The target is ferredoxin from Streptomyces.

Target sequence: MIPHDVLAVLALPCFSDLSADQVRGAVCVWGDERLTADSAVDLGEQAGPEGHWWPRSCRQHAAERAHRGLFEHAPSCEQCTDAAERCEASLVLYRLVREGRR

Starting minibinder sequence: PLERMTEEAIEFLESLKRKGGMSKKNLEEISRRLHNIIRAAQGHDKIKNILVDMLVDLSEFYDNIEETSIEDFVSFLESFMESLEEILEIIRN

In silico complex, binder last:
């Protein structure tokens, strides 16, 4: 399960820009890849004015988005720079990048 | 300060290699040092990308530390020192 604040860093597409297959989770929200249970990263059920939708991603696109998120997050997070403790958002982003390497 | 921070990180890694300091606390200190280098490297996208890749590798090593040999730890440190030397070359050129 990916926390909502991490989803904001990944930058989900707007609902209005998605195909029906992307809305129902059959196709990657950031590309054209059709998804299976083994290939999909579950981004979690979303609720909005249009109802519920189930964004999923291929591992490659999720990893690229997570890497971009780390690029922006790492220099700005005082917990990561000052405390030498592992920030929860970074842990999720690391996991997503590592999953894309498999 | 970018160059000095990078040099100090290499020195820290060398000291861990000599002492065999394989612990989560020492890995957390590596992470802190890398994050501070990233903060100092704003505007240096190539350097930041190398550092982010190192943080990802560090997270995997951290999670698997209890299944890791000293030989694997030394190799990990050597790989990190090579990446930091690459960063120094970018800074100095």
């Amino acid at each position: 399960m990916i926390p909502h604040d991490v989803l904001a860093v990944l930058a989900l597409p707007c609902f209005s820009d998605l195909s029906a297959d992307q809305v129902r989770g059959a196709v990657c929200v950031w590309g054209d890849e059709r998804l299976t249970a083994d290939s999909a990263v579950d981004l979690g059920e979303q609720a909005g004015p249009e109802g519920h939708w189930w964004p999923r991603s291929c591992r490659q696109h999720a990893a690229e988005r997570a890497h971009r998120g780390l690029f922006e997050h790492a220099p700005s997070c005082e917990q990561c720079t000052d405390a030498a403790e592992r920030c929860e958002a970074s842990l999720v982003l690391y996991r997503l990048v590592r999953e894309g390497r498999r | 300060p970018l160059e000095r921070m990078t040099e100090e990180a290499i020195e820290f890694l060398e000291s861990l290699k000599r002492k065999g300091g394989m612990s989560k606390k020492n890995l957390e200190e590596i992470s802190r040092r890398l994050h501070n280098i990233i903060r100092a490297a704003q505007g240096h996208d190539k350097i930041k990308n190398i550092l982010v890749d190192m943080l990802v590798d560090l997270s995997e090593f951290y999670d698997n530390i209890e299944e890791t040999s000293i030989e694997d730890f030394v190799s990990f440190l050597e790989s990190f020192m090579e990446s930091l030397e690459e960063i120094l070359e970018i800074i100095r050129n």

All structures and outcomes here are computed predictions, and none has been tested by experiment.

## Mutant 1

Does K48D+N49F+E60D in the starting binder compromise recognition of the target?

Prediction: Yes, severely. In binder helix 3, K48 packs against target F71 and hydrogen-bonds to its backbone, whereas D48 hardly reaches it. F49 adds contact with target H67, and D60 stays against target R98. A looser hold on F71 may matter, but no mutation is isolated. The starting binder remains the parent, the best design so far.

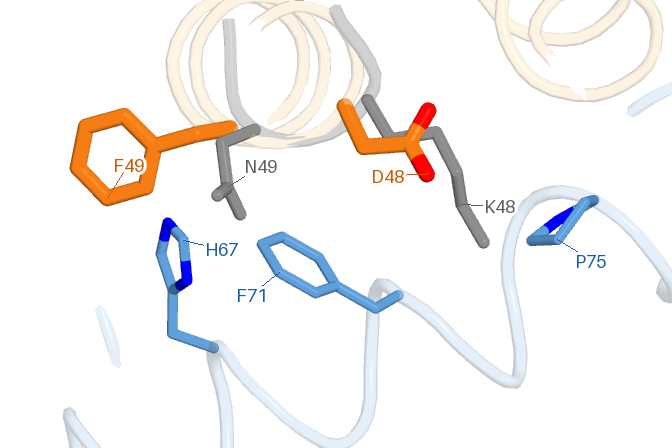
N49F and K48D near target H67, F71 and P75, with old side chains gray, new ones orange and target residues blue. The close-ups each come from a single predicted structure, whose polar contacts are dashed; the text follows the consensus of the predictions, so the two can differ.

## Mutant 2

Would the H35N mutant bind better or worse than the parent?

Prediction: Neither, it is about the same. This helix 2 position keeps target A74 and C80 but lets go of T81. Binder R32 and N36 now pack against that threonine, perhaps compensating. The parent is kept.

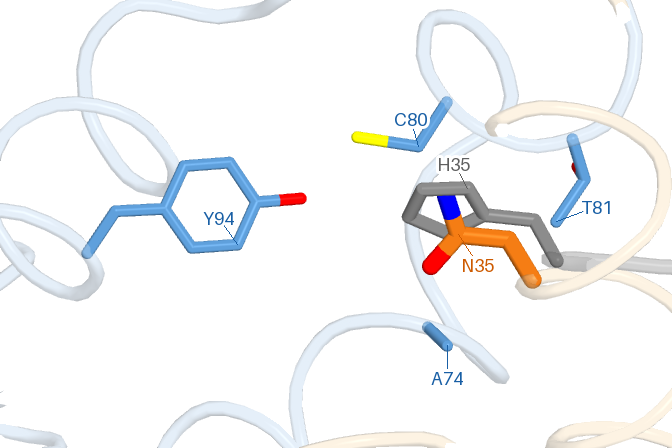
H35N beside target A74, C80, T81 and Y94.

## Mutant 3

Is E28L+R39M+V52D deleterious to binding?

Prediction: Yes, highly deleterious. The binder shifts on the target. L28 gains packing, but M39 loses the hydrogen bond to target T81. D52 trades valine's packing on target H67, L70 and F71 for hydrogen bonds to H67 and Y94. A charge in this largely nonpolar patch is a plausible culprit, though not tested alone. The parent stands.

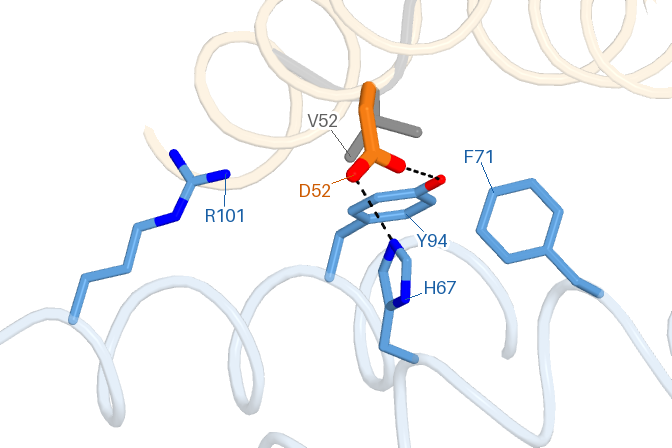
V52D near target H67, F71, Y94 and R101, with the old binder laid onto the new pose.

## Mutant 4

In which direction, if any, does V52L move binding?

Prediction: Sharply downward. Leucine still meets target L70 and F71 but loses H67. Since both side chains are hydrophobic, this helix 3 site seems to need valine's compact shape too. V52 stays.

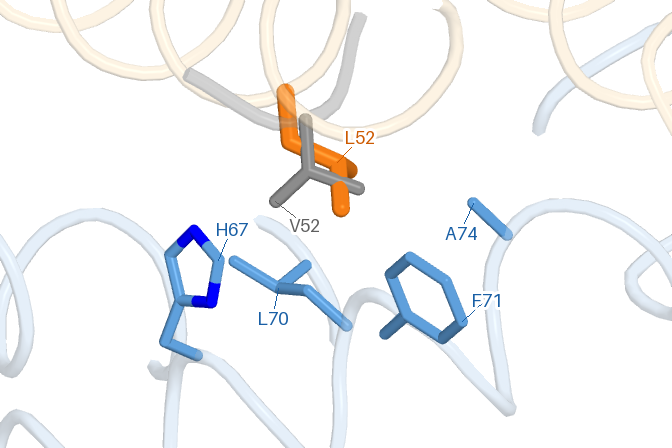
V52L among target H67, L70, F71 and A74.

## Mutant 5

Does E28D+D53S+E60R compromise recognition?

Prediction: Yes, badly. S53 loses aspartate's hydrogen bond to target H67, R60 largely leaves target R98, and D28 remains marginal. Removing two acids and adding a base opposite target arginines probably hurts, although the effects cannot be separated. The parent is unchanged.

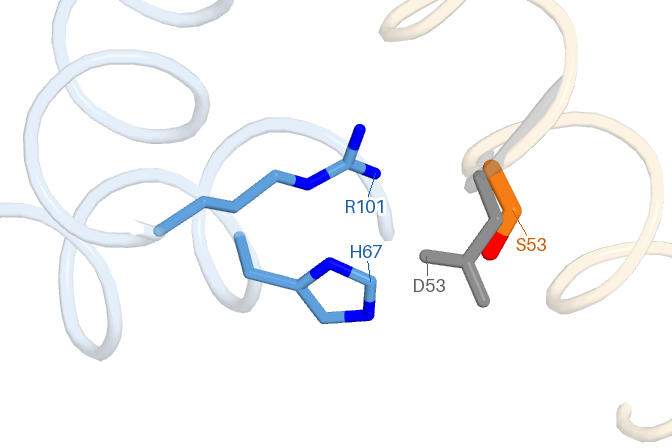
D53S near target H67 and R101.

## Mutant 6

Would E28L+R39K+H44R bind better or worse than the parent?

Prediction: Better, and this mutant becomes the parent. In helix 2, L28 packs against target R86, where glutamate only grazed A84. K39 gives up arginine's hydrogen bond to target T81 and rests on P75. R44, in a loop, makes no lasting target contact, like the histidine before it. The added nonpolar contact may help, but the credit belongs to the set.

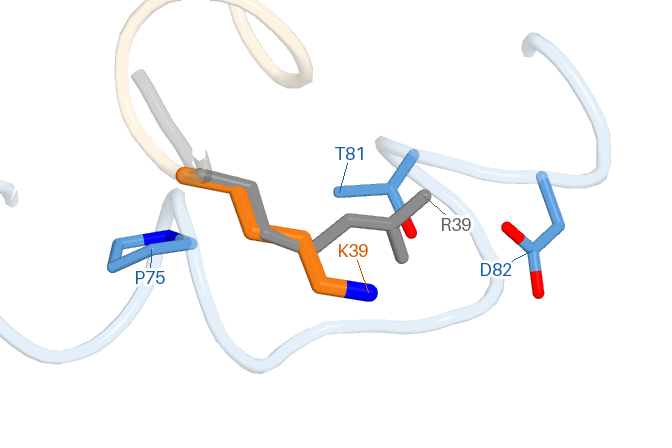
R39K near target P75, T81 and D82.

## Mutant 7

Is V56L deleterious to binding?

Prediction: Yes. In helix 3, valine lies against target V97, R98 and R101. Leucine keeps V97 but turns toward L70 and Y94, and binder D57 loses its salt bridge to R101. The larger side chain appears to disturb the local fit. V56 is retained.

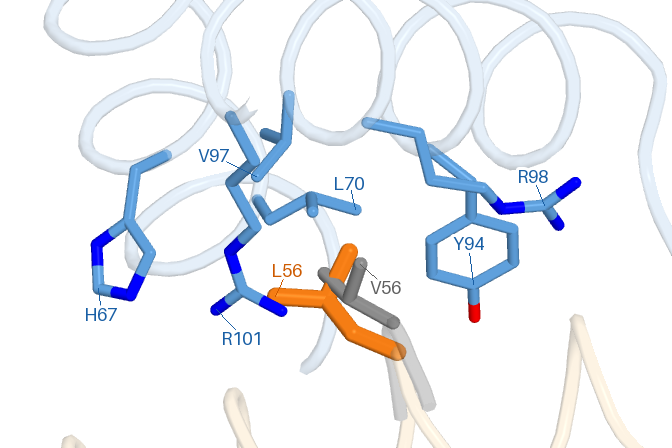
V56L among target H67, L70, Y94, V97, R98 and R101.

## Mutant 8

Which way, if any, does N36Q shift binding?

Prediction: There is essentially no shift. The longer amide in helix 2 keeps its packing and backbone hydrogen bond with target T81 and adds a bond to D82. Contacts lost elsewhere, with target P75 and the F71 backbone, may offset that gain. The parent keeps N36.

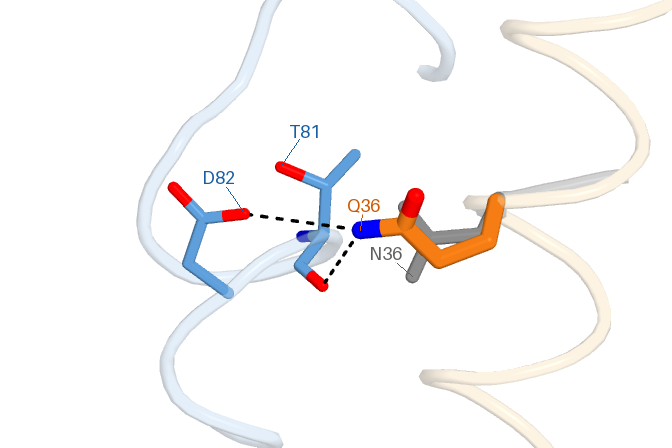
N36Q beside target T81 and D82.

## Mutant 9

Does N49S compromise recognition?

Prediction: No, recognition improves, making this the new parent. Serine packs against target F71 as asparagine did. One helical turn away, binder D45 gains a salt bridge to target R68, although binder K48 loses its bond to the F71 backbone. The smaller residue may let the start of helix 3 settle more favorably.

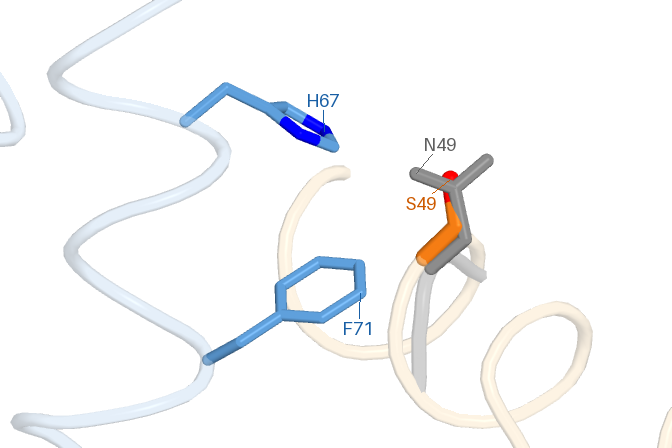
N49S near target H67 and F71.

## Mutant 10

Would L28E+K39R+S49L bind better or worse than the parent?

Prediction: Much worse. Restoring E28 removes packing on target A84 and R86, while R39 returns from target P75 to T81. L49 still touches target F71, but the bridge from binder D45 to target R68 disappears. Either the reversions or the bulk at 49 could be responsible. None is carried forward.

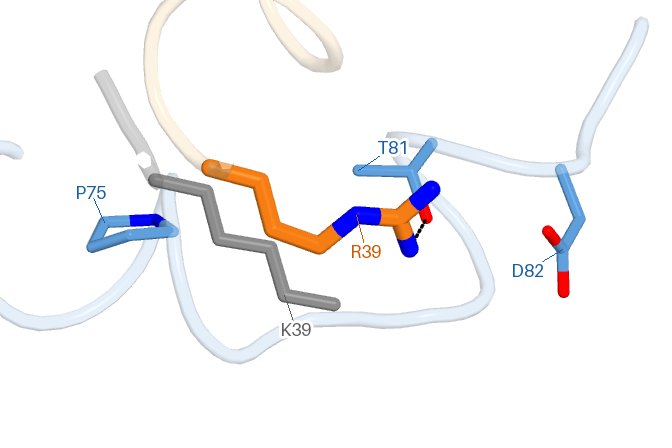
K39R near target P75, T81 and D82.

## Mutant 11

Is D45Q deleterious to binding?

Prediction: Yes, deleterious. Glutamine preserves packing against target F71 but, being neutral, cannot form the salt bridge to target R68. Binder D53 also loses its bridge to target R101. The negative charge at 45 seems useful, and the parent keeps it.

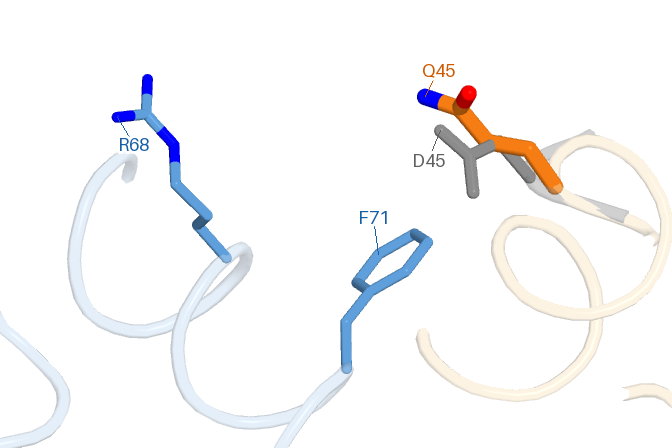
D45Q beside target R68 and F71.

## Mutant 12

In which direction, if any, does D57Y move binding?

Prediction: Neither up nor down to any real extent. In helix 3, tyrosine gives up the salt bridge to target R101 and finds no stable partner. That bridge may be dispensable because binder D53 also pairs with R101. The parent stands.

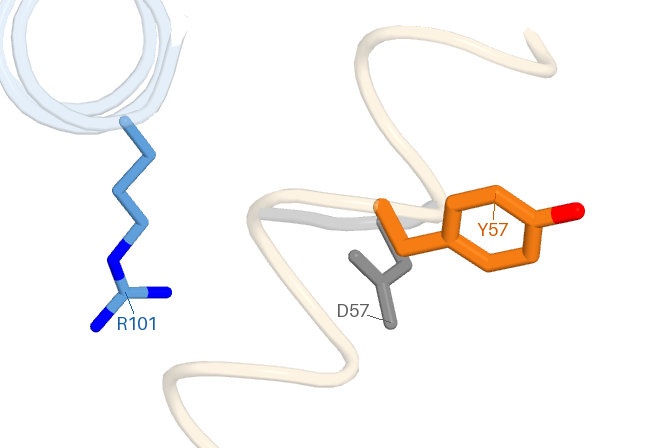
D57Y near target R101.

## Mutant 13

Does N36Q compromise recognition now that the parent carries S49?

Prediction: Yes, recognition is compromised. Q36 again hydrogen-bonds to target D82 and the T81 backbone, but this time stops packing against T81. The bridges from binder D45 and D53 to target R68 and R101 also break. A mutation's effect can evidently depend on its background. N36 stays.

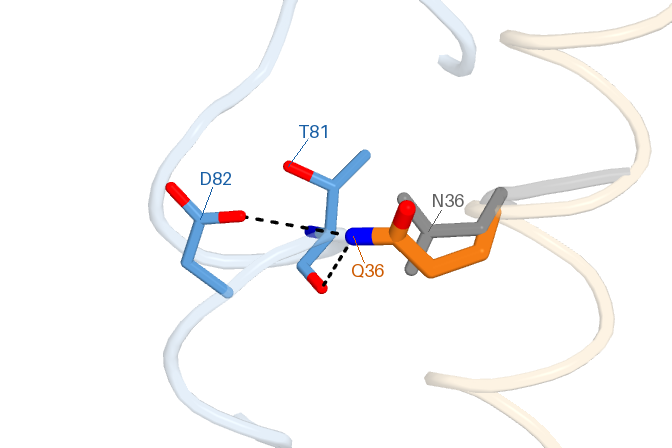
N36Q next to target T81 and D82.

## Mutant 14

Would H35N on the current parent bind better or worse?

Prediction: Neither, about the same. As before, asparagine holds target A74 and C80 while releasing T81, which suggests that the histidine ring is not essential. The parent is unchanged.

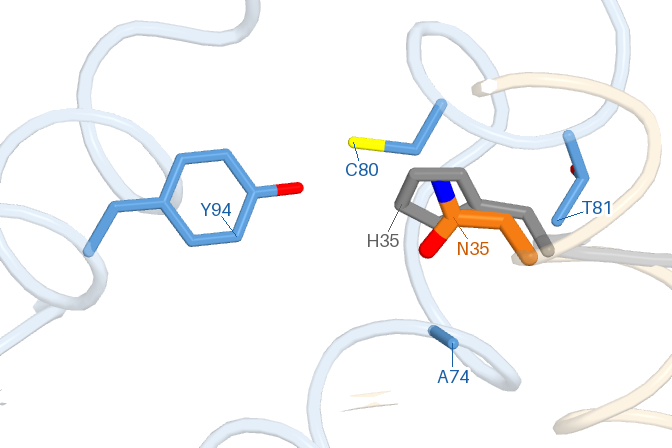
H35N near target A74, C80, T81 and Y94.

## Mutant 15

Is L28E+K39R+V52I deleterious to binding?

Prediction: Yes, strongly. I52 keeps valine's partners, target H67, L70 and F71, and R39 bonds to target T81 and D82. However, E28 loses leucine's packing, binder N36 loses its bond to the T81 backbone, and binder D45 parts from target R68. The same reversions appear in mutant 10, so isoleucine cannot be singled out. The parent is kept.

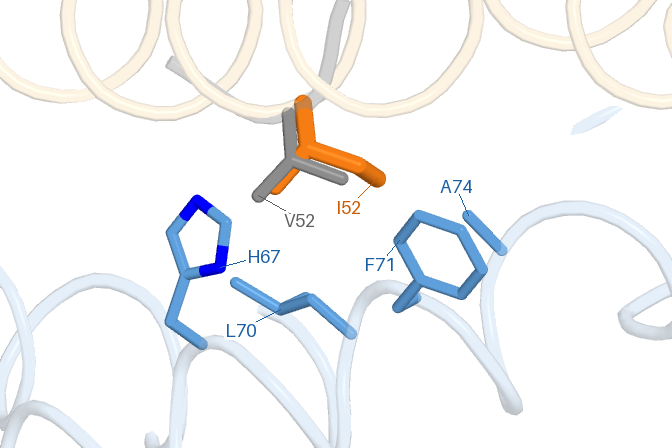
V52I among target H67, L70, F71 and A74.

## Mutant 16

Which way, if any, does S59L shift binding?

Prediction: Steeply downward. In helix 3, serine hydrogen-bonds to target R86 and R98 while touching Y94. Leucine packs against Y94, R95 and R98 but has no hydroxyl for those bonds. Contacts with target H67, R68 and F71 are lost farther along the helix, suggesting that the bulk displaces it. S59 stays.

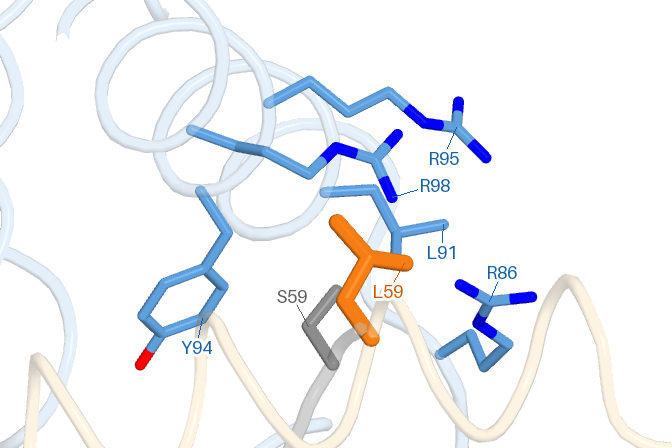
S59L among target R86, L91, Y94, R95 and R98.

## Mutant 17

Does S59W compromise recognition?

Prediction: Yes, severely. Tryptophan spreads across target L70, R86, S90 and Y94, yet forfeits serine's hydrogen bonds. Binder L55 leaves target Y94, and the bridge to target R68 breaks. As with leucine, broader packing does not seem to replace a small polar side chain. The parent stands.

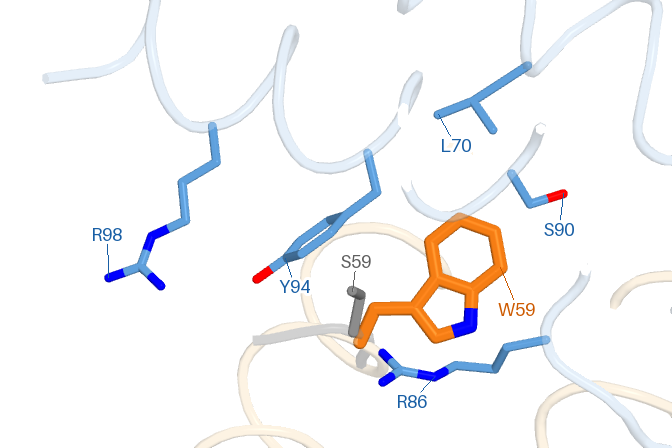
S59W among target L70, R86, S90, Y94 and R98.

## Mutant 18

Would I38L bind better or worse than the parent?

Prediction: Worse. Both residues pack from helix 2 against target A74 and P75, so the local contacts do not explain the drop. Different branching may nudge the binder, since its D45 and D53 lose their bridges to target R68 and R101. I38 is retained.

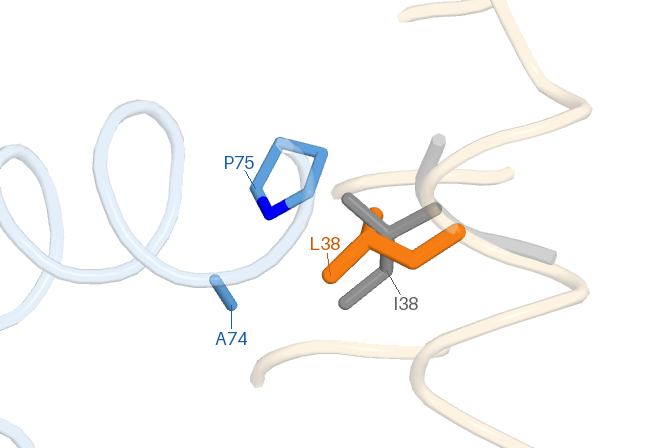
I38L against target A74 and P75.

## Mutant 19

Is I38L+S49D+V52I deleterious to binding?

Prediction: Yes, highly deleterious. L38 and I52 keep their predecessors' partners, but D49 only brushes target F71, and the bridge from binder D45 to target R68 is lost. I38L is unfavorable alone, and any further cost cannot be divided between the other two. The parent is kept.

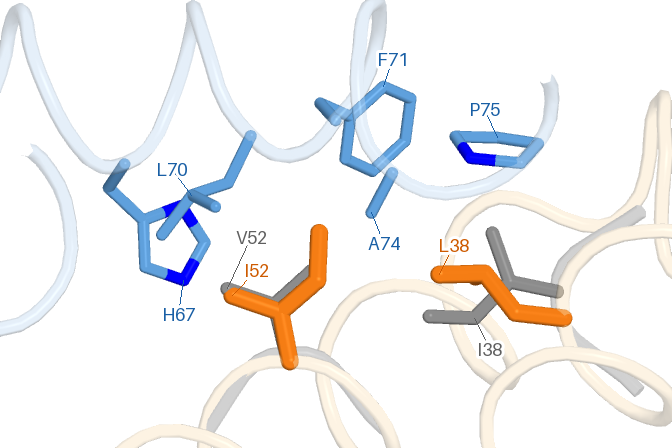
V52I and I38L near target H67, L70, F71, A74 and P75.

## The final design

The best design is mutant 9, which carries E28L+R39K+H44R+N49S. It is predicted to bind far better than the starting binder, with a confidently modelled interface.

Final sequence: PLERMTEEAIEFLESLKRKGGMSKKNLLEISRRLHNIIKAAQGRDKIKSILVDMLVDLSEFYDNIEETSIEDFVSFLESFMESLEEILEIIRN

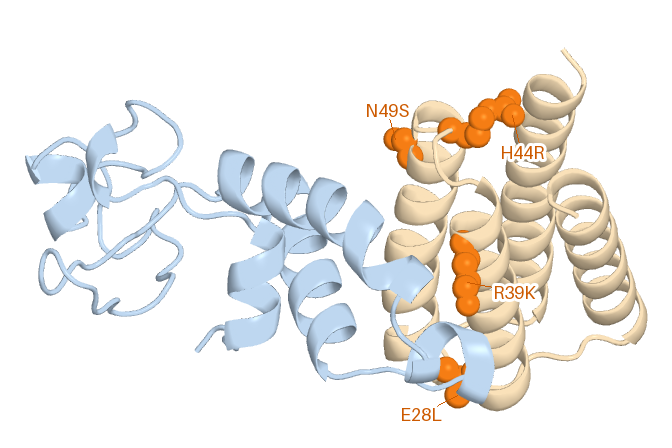
The final complex, with the target pale blue, the binder pale orange and side chains that differ from the start as orange spheres.

## What does this target want from a binder?

The predictions favor compact hydrophobic side chains at the center of helix 3: V52 against target H67, L70 and F71, and V56 against target V97, R98 and R101. Leucine does worse at both. They also favor serine at 49, beside target F71, and at 59, where it bonds to target R86 and R98 and large hydrophobic replacements fare very poorly.

Around this core, acids face the target's arginines. Binder D45 pairs with R68, D53 with R101 while also bonding to H67, and D63 with R86 and R98. The charge at 45 has direct support, whereas D57 appears replaceable.

On helix 2, the predictions favor I38 against target A74 and P75, and N36 at target T81. L28 and K39 are supported only as part of a set with R44, and position 35 accepts histidine or asparagine.

The main things to avoid are extra bulk at 52, 56 and 59, leucine at 38 and loss of the acid at 45. An added contact is no guarantee of better predicted binding, particularly when it comes at the expense of contacts elsewhere.